Q: The target is a peptidase inhibitor family I36 protein from Actinomadura.

Target sequence: MTVIMAATMGAALPPGAPSVPSTSPSVPHENYGNVGDIPKCRPGHVCAAVAYDGKYHVFDFYRYGTYRLSNWRGRGALVNEQAGGAAARIYDRSGAETACVAAGTATAGADWNRAAKIKLTTVRC

Starting minibinder: QNLDYLLESFNGLVAVAAAEKIIRSSDSEEDRREAREFLRKMRSGELTLEEFRRFSRKFSEAVEDAAAYVIGPN

Folding the sequences together gives this model.
């Protein structure tokens, strides 16, 4: 058995280049050059924006659950279009909740440098 | 509701940040007055979609500058 498969995952990143932001589990994700091009978040969804490589990367969350964030950096925003009292919660690497975004609301100035997870839940803020 | 329009789009969040910057730093009293009225209407729920679009078009450079504060690299 060779080590090639493990090396391709680690060795594919050029030195000094920031890694592309992602989630686990994966969610739909689109990139926009201008903030004015970002469509409204769909009803029932949560949308989060992170800057990367001169673009706005917009992640679209729908199912309740916990999503681990990888390579999210900088400042950003989260829009919660969920119904009822559903919430989107942001957690740091220590497991502390750093924000709770109520349905029908949004937050600006999220610190993606600290954020480790986003959780979509039915429990109200 | 007062915040629904603001909270339905990233454009709304950025437009608020742009208006606040205009109020703080523009040399134009007319522009500062217009930005204050925009925020008042946004917060009270009186702002129409056409008024939002008009503001965003008129102050498009301020909106793009504000986007870097709201959704910006490290």
């Amino acid at each position: 058995m060779t080590v090639i498969m493990a090396a391709t995952m680690g060795a594919a990143l050029p030195p000094g280049a920031p890694s592309v932001p992602s989630t686990s589990p994966s969610v739909p994700h689109e990139n926009y050059g201008n903030v004015g091009d970002i469509p409204k978040c769909r009803p029932g969804h949560v949308c989060a924006a992170v800057a990367y490589d001169g673009k706005y990367h917009v992640f679209d969350f729908y199912r309740y659950g916990t999503y681990r964030l990888s390579n999210w950096r900088g400042r950003g925003a989260l829009v919660n279009e969920q119904a009822g009292g559903a919430a989107a919660r942001i957690y740091d690497r220590s497991g502390a909740e750093t924000a709770c975004v109520a349905a029908g609301t949004a937050t600006a100035g999220a610190d993606w440098n600290r954020a480790a997870k986003i959780k979509l839940t039915t429990v109200r803020c | 509701q007062n915040l629904d329009y603001l909270l339905e789009s990233f454009n709304g969040l950025v437009a608020v940040a742009a208006a606040e910057k205009i109020i703080r730093s523009s040399d134009s009293e007319e522009d500062r007055r217009e930005a204050r009225e925009f925020l008042r209407k946004m917060r009270s729920g009186e702002l129409t979609l056409e008024e939002f679009r008009r503001f965003s078009r008129k102050f498009s450079e301020a909106v793009e500058d504000a986007a870097a504060y709201v959704i910006g690299p490290n």

A: Every structure and effect described here comes from a scored prediction, and none is confirmed by experiment.

Q: The first variant changes the binder's F to L at position 10 and I to Y at position 71. F10 sits against target I38, C47, A48, A49, A77 and V79, and I71 against target A49, V50, A51, Y56 and G76. What happens?

A: The pair is predicted to weaken binding greatly, and no reliable complex emerges. Leucine may underfill one hydrophobic patch while tyrosine crowds the other, but their effects cannot be separated.

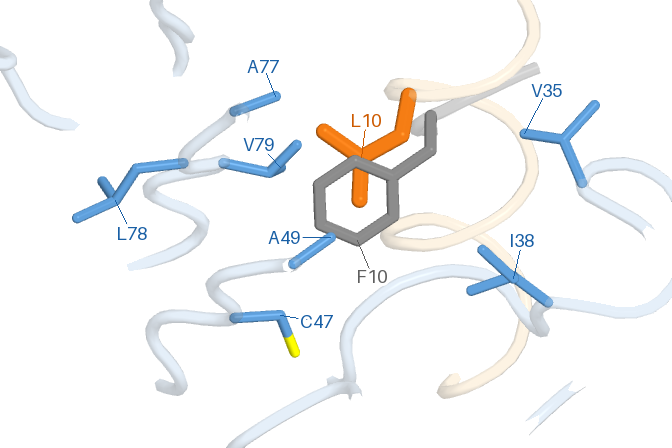
F to L at position 10, overlaid on the parent's pose, with the old side chain gray, the new one orange and target residues including I38, A49 and V79 blue. In every panel, a dashed line is a polar contact in that particular model; the description keeps to bonds found in a majority of the models.

Q: What about V to E at position 70 with G to W at position 72? Their backbones hydrogen-bond to those of target G76 and R75, respectively.

A: This variant is far inferior by the score, and its placement is uncertain. Close backbone pairing may leave little room for a charge or a bulky ring.

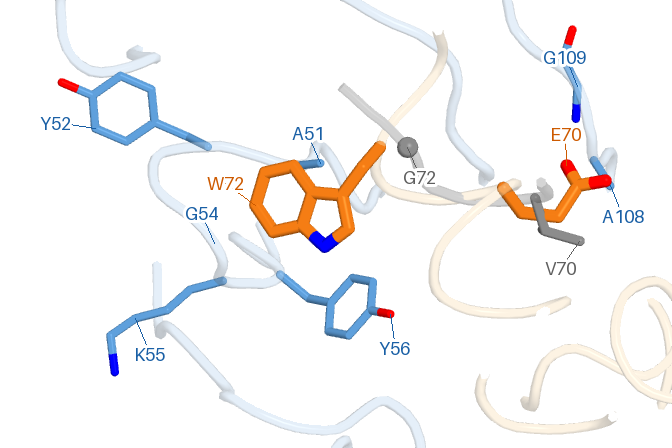
V to E at position 70 and G to W at position 72, overlaid on the parent's pose near target A51, Y56 and A108.

Q: Next come E to R at position 8 and V to I at position 63. E8 forms a salt bridge with target K40 but lies near the like charge of target E81. V63 has no steady contact.

A: Together they are predicted to boost binding, and this becomes the parent sequence. R8 forms a salt bridge with target E81 and rests against G104 and T105, while I63 only grazes target V35. Turning repulsion into attraction is the likely benefit, though neither change is tested alone.

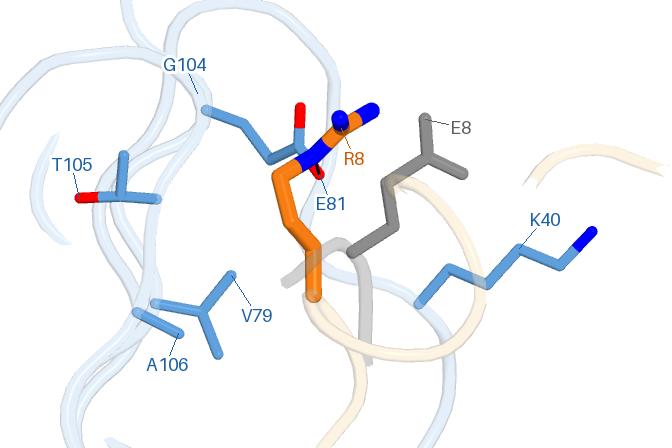
E to R at position 8, with target K40, E81, G104 and T105.

Q: How do L to F at position 7 and F to D at position 10 fare? L7 brushes target A106, and F10 fills the target patch around I38 and V79.

A: They are predicted to diminish binding sharply. No dependable arrangement is found, plausibly because burying aspartate among nonpolar side chains is costly.

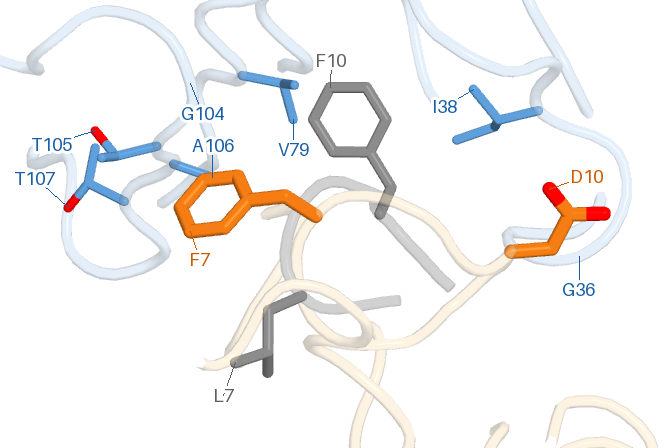
L to F at position 7 and F to D at position 10, overlaid on the parent's pose near target I38, V79 and A106.

Q: Suppose F to L at position 10 comes with V to S at position 14. F10 occupies that same patch, and V14 leans on target V35.

A: The result is much inferior by the score, with no settled binding position. Both changes remove nonpolar surface from the binder's second helix, which probably loosens its hold.

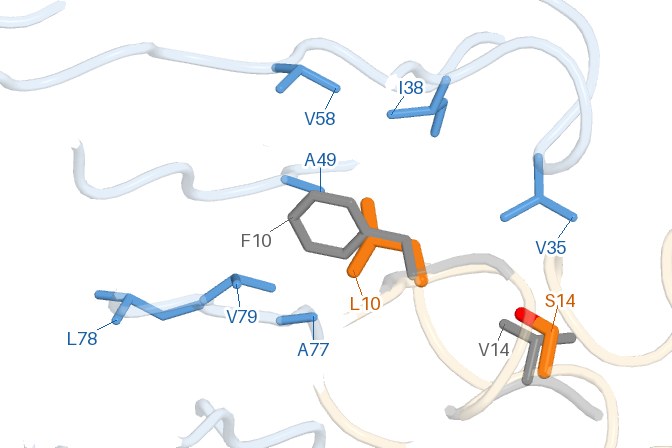
F to L at position 10 and V to S at position 14, with target V35, I38 and V79.

Q: What of Y to R at position 69 and P to E at position 73? Y69 makes a backbone hydrogen bond to target R75, and P73 lightly touches target A51 and G74.

A: This pair is predicted to strengthen binding, and both changes join the parent sequence. R69 merely skims target R75, but E73 lies against target A51 and Y52 and hydrogen-bonds to the backbone of D53 and G54. Glutamate can accept bonds that proline's ring cannot, which may explain the gain.

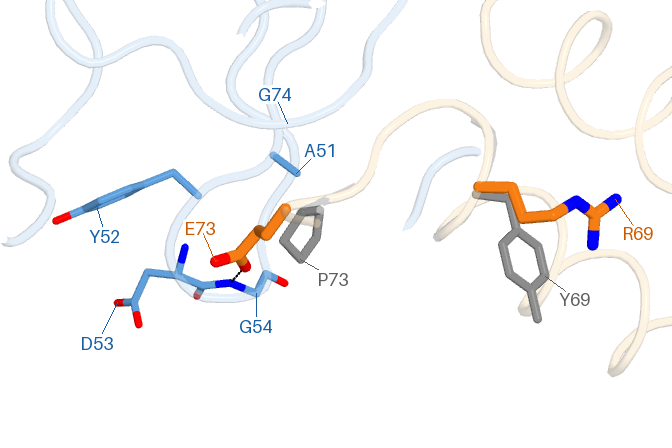
Y to R at position 69 and P to E at position 73, with target Y52, D53 and G54.

Q: And A to E at position 67 with I to F at position 71? A67 touches target V35, while I71 covers target A49 through A51, Y56 and G76.

A: That variant is inferior by the score. E67 adds a hydrogen bond to target Y56, and F71 trades target V50 and A51 for V35 and A77. Binder E73 loses target Y52 and its bonds to D53 and G54, suggesting that the ring displaces the binder's tail.

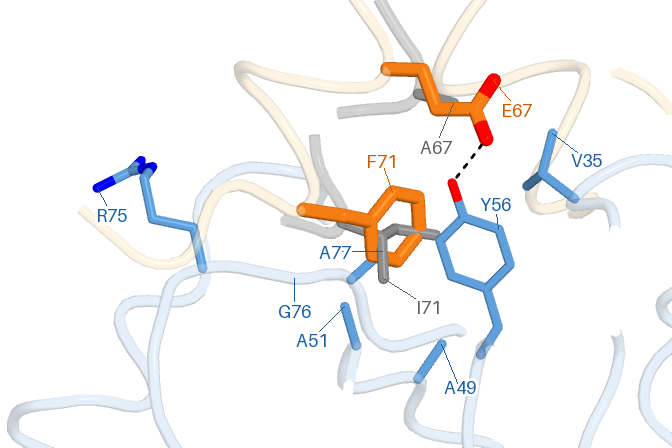
A to E at position 67 and I to F at position 71, with target V35, Y56 and A77.

Q: Consider L to F at position 13 and V to F at position 14, which currently contact target A106 and V35, respectively.

A: Binding is predicted to weaken greatly. F13 shifts to target A108, and F14 stays on V35. Binder S9 and E64 gain contacts, but V70 loses its backbone bond to target G76, and I71 leaves target A49 and V50. The larger rings may tilt the binder out of place.

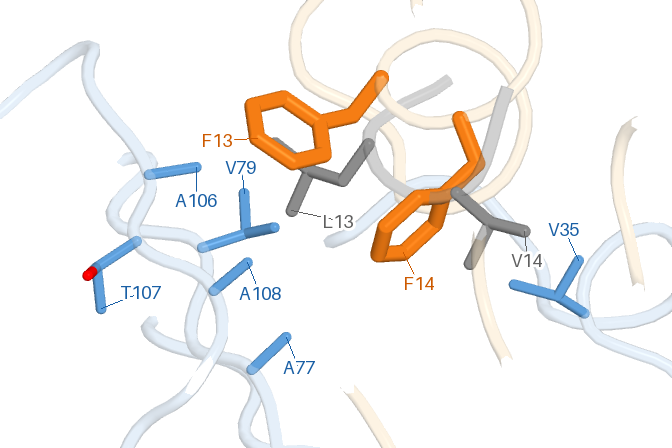
L to F at position 13 and V to F at position 14, with target V35, A106 and A108.

Q: What follows from Y to L at position 5 and I to Y at position 71? Y5 rests on target K40, and I71 on the target patch around A49 and Y56.

A: The changes are predicted to diminish binding severely, leaving no trustworthy structure. Both variants with Y71 behave this way, which points to a poor fit for its large, polar-tipped ring, although losing Y5 may contribute.

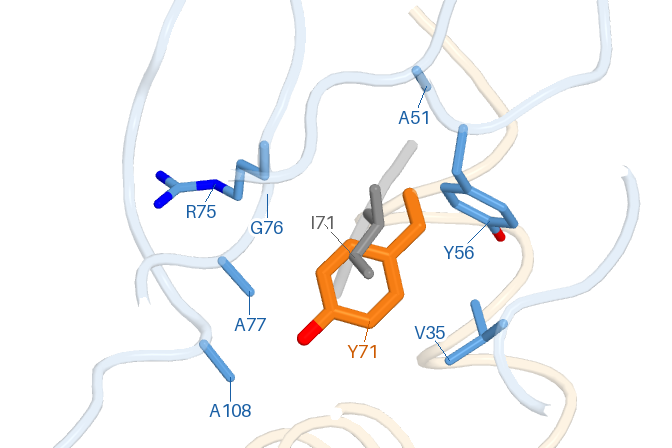
I to Y at position 71, with target A51, Y56 and G76.

Q: Take V to L at position 14 and E to F at position 73. V14 meets target V35, and E73 holds the target's A51 to G54 stretch.

A: By the score this is far inferior, and its contacts cannot be assigned reliably. Phenylalanine cannot make glutamate's side-chain hydrogen bonds, a likely cost, and leucine may crowd target V35.

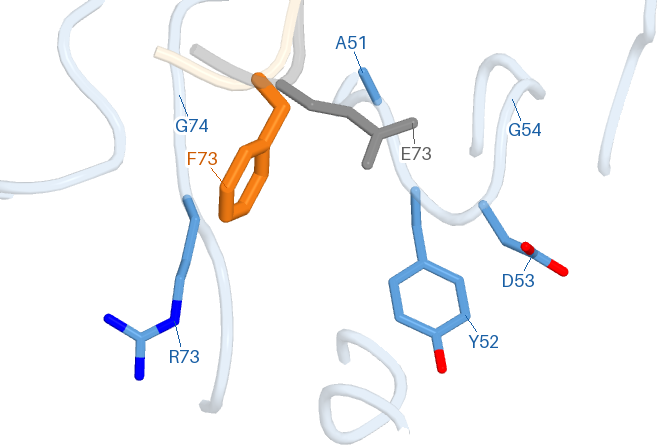
E to F at position 73, with target Y52, D53 and G54.

Q: How about D to R at position 4 with I to F at position 71? D4 has no lasting target contact, and I71 lies between target A49, Y56 and their neighbours.

A: The combination is predicted to weaken binding. R4 also makes no steady contact. F71 gives up target V50 and A51 while reaching A77, and binder E73 loses target A51, Y52 and the bond to D53. Again the ring seems to disturb the tail.

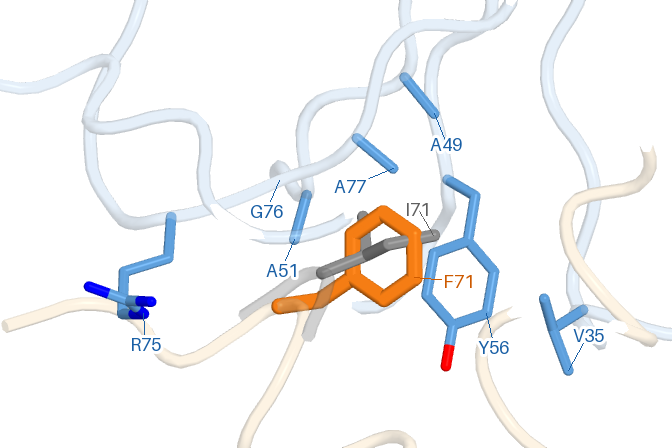
I to F at position 71, with target A49, Y56 and A77.

Q: Another variant has F to N at position 10 and V to G at position 70. F10 sits in its nonpolar patch, while V70 pairs with the backbone of target G76 and touches target A108.

A: Predicted binding diminishes steeply, and no clear docking emerges. Asparagine is probably too small and polar for the patch, and glycine may loosen the end of the binder's helix.

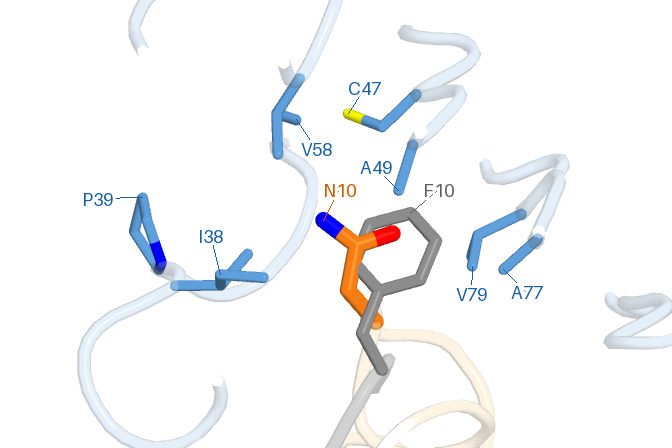
F to N at position 10, with target I38, C47 and V79.

Q: What if V to I at position 70 accompanies I to F at position 71? V70 contacts target G76 and A108, and I71 the target patch that includes V50 and A51.

A: This is greatly inferior by the score. I70 keeps valine's contacts, F71 again misses target V50 and A51, and binder E73 loses its hold on target Y52, D53 and G54. The contacts do not explain why the drop exceeds that of the other F71 variants.

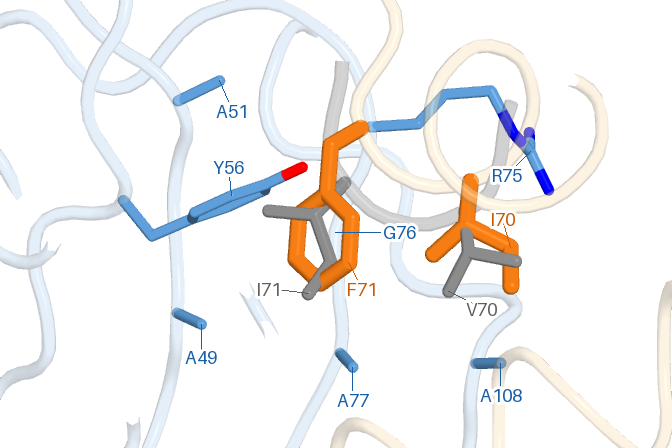
V to I at position 70 and I to F at position 71, with target Y56, G76 and A108.

Q: Now take D to R at position 4 and S to T at position 9. Neither old residue touches the target consistently.

A: The variant is superior by the score and becomes the parent sequence. R4 still has no steady partner, T9 just reaches target K40, and binder N74 gains a hydrogen bond to target N113. The effect may be indirect, as the contacts at the changed positions explain little.

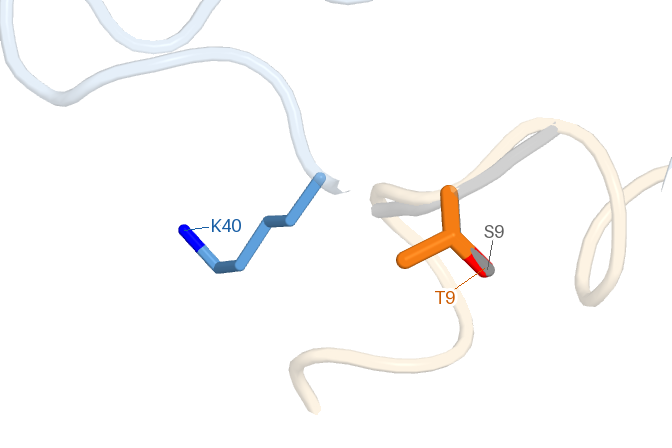
S to T at position 9, with target K40.

Q: What do I to V at position 71 and E to T at position 73 do? I71 fills its usual patch, and E73 touches target A51 and Y52 and bonds to D53 and G54.

A: They are predicted to weaken binding substantially. V71 keeps all of isoleucine's partners, but T73 retains only target A51, and binder N74 loses its bond to target N113. Threonine is probably too short to reach the target loop, though looser packing by valine may also matter.

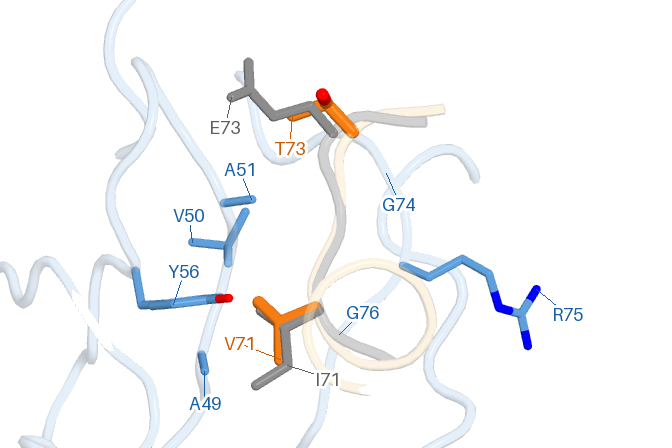
I to V at position 71 and E to T at position 73, with target A49, A51 and Y56.

Q: And L to Y at position 13 with I to A at position 71? L13 lies on target A106, and I71 spans target A49 through A51, Y56 and G76.

A: The pair is far inferior by the score and yields no credible complex. Alanine likely leaves the hydrophobic patch underfilled, while tyrosine may be too bulky at position 13.

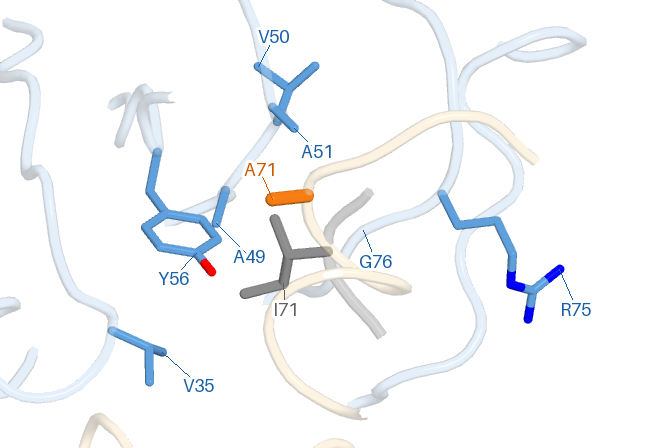
I to A at position 71, overlaid on the parent's pose near target A49, V50 and Y56.

Q: How does R to D at position 69 fare with E to N at position 73? R69 grazes target R75, and E73 bonds to the target loop at D53 and G54.

A: This variant is predicted to diminish binding. D69 regains a backbone hydrogen bond to target R75, but N73 only brushes target A51, R73 and G74, and binder N74 loses target N113. The lost bonds appear to outweigh the recovered one.

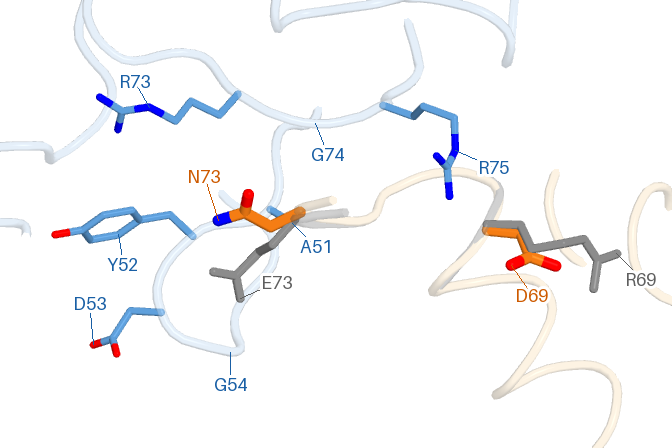
R to D at position 69 and E to N at position 73, with target D53, G54 and R75.

Q: What about L to W at position 7 and F to Y at position 10? L7 skims target A106, and F10 nestles among target I38, C47, A49 and their neighbours.

A: Binding is predicted to weaken sharply, with no well-defined placement. The patch may not tolerate even an added hydroxyl, or tryptophan may crowd the interface.

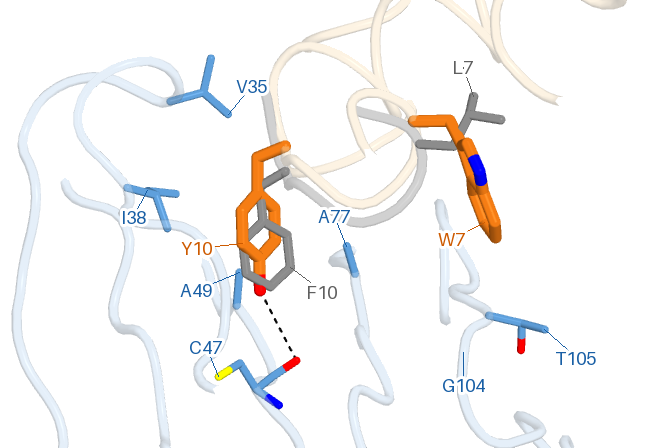
L to W at position 7 and F to Y at position 10, with target I38, A49 and T105.

Q: Which sequence ranks highest overall?

A: It is the last parent sequence, far superior to the start by the score and with a confidently predicted interface. It carries D to R at position 4, E to R at position 8, S to T at position 9, V to I at position 63, Y to R at position 69 and P to E at position 73.

Final minibinder: QNLRYLLRTFNGLVAVAAAEKIIRSSDSEEDRREAREFLRKMRSGELTLEEFRRFSRKFSEAIEDAAARVIGEN

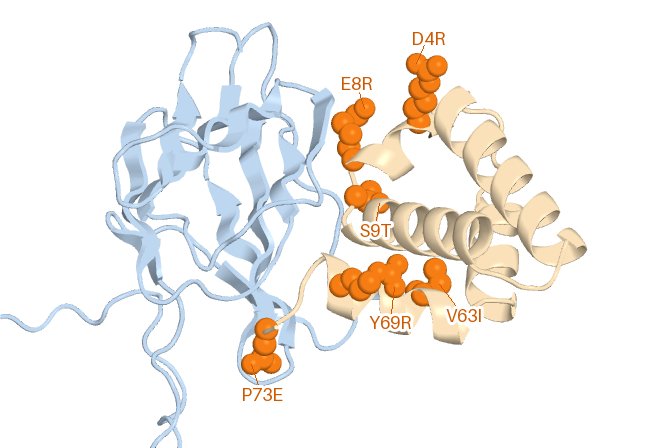
The final complex, with the target pale blue, the binder pale orange and side chains that differ from the start as orange spheres.

Q: What does this target want from a binder?

A: The predictions favor two closely fitted hydrophobic anchors: phenylalanine at position 10 against target I38, C47 to A49, A77 and V79, and isoleucine at position 71 against target A49 to A51, Y56 and G76. Binder L13 and V14 add moderate nonpolar bulk, while V70 and G72 pair with the target's backbone. Around this core, the predictions favor arginine at position 8 facing target E81, and glutamate at position 73 reaching the backbone of target D53 and G54.

Because the changes come in pairs, each preference is an inference. The predictions disfavor smaller or more polar residues at position 10, aromatic rings at positions 13, 14 and 71, alanine at position 71, and changes that pull binder residues 70 to 74 away from their hydrogen bonds.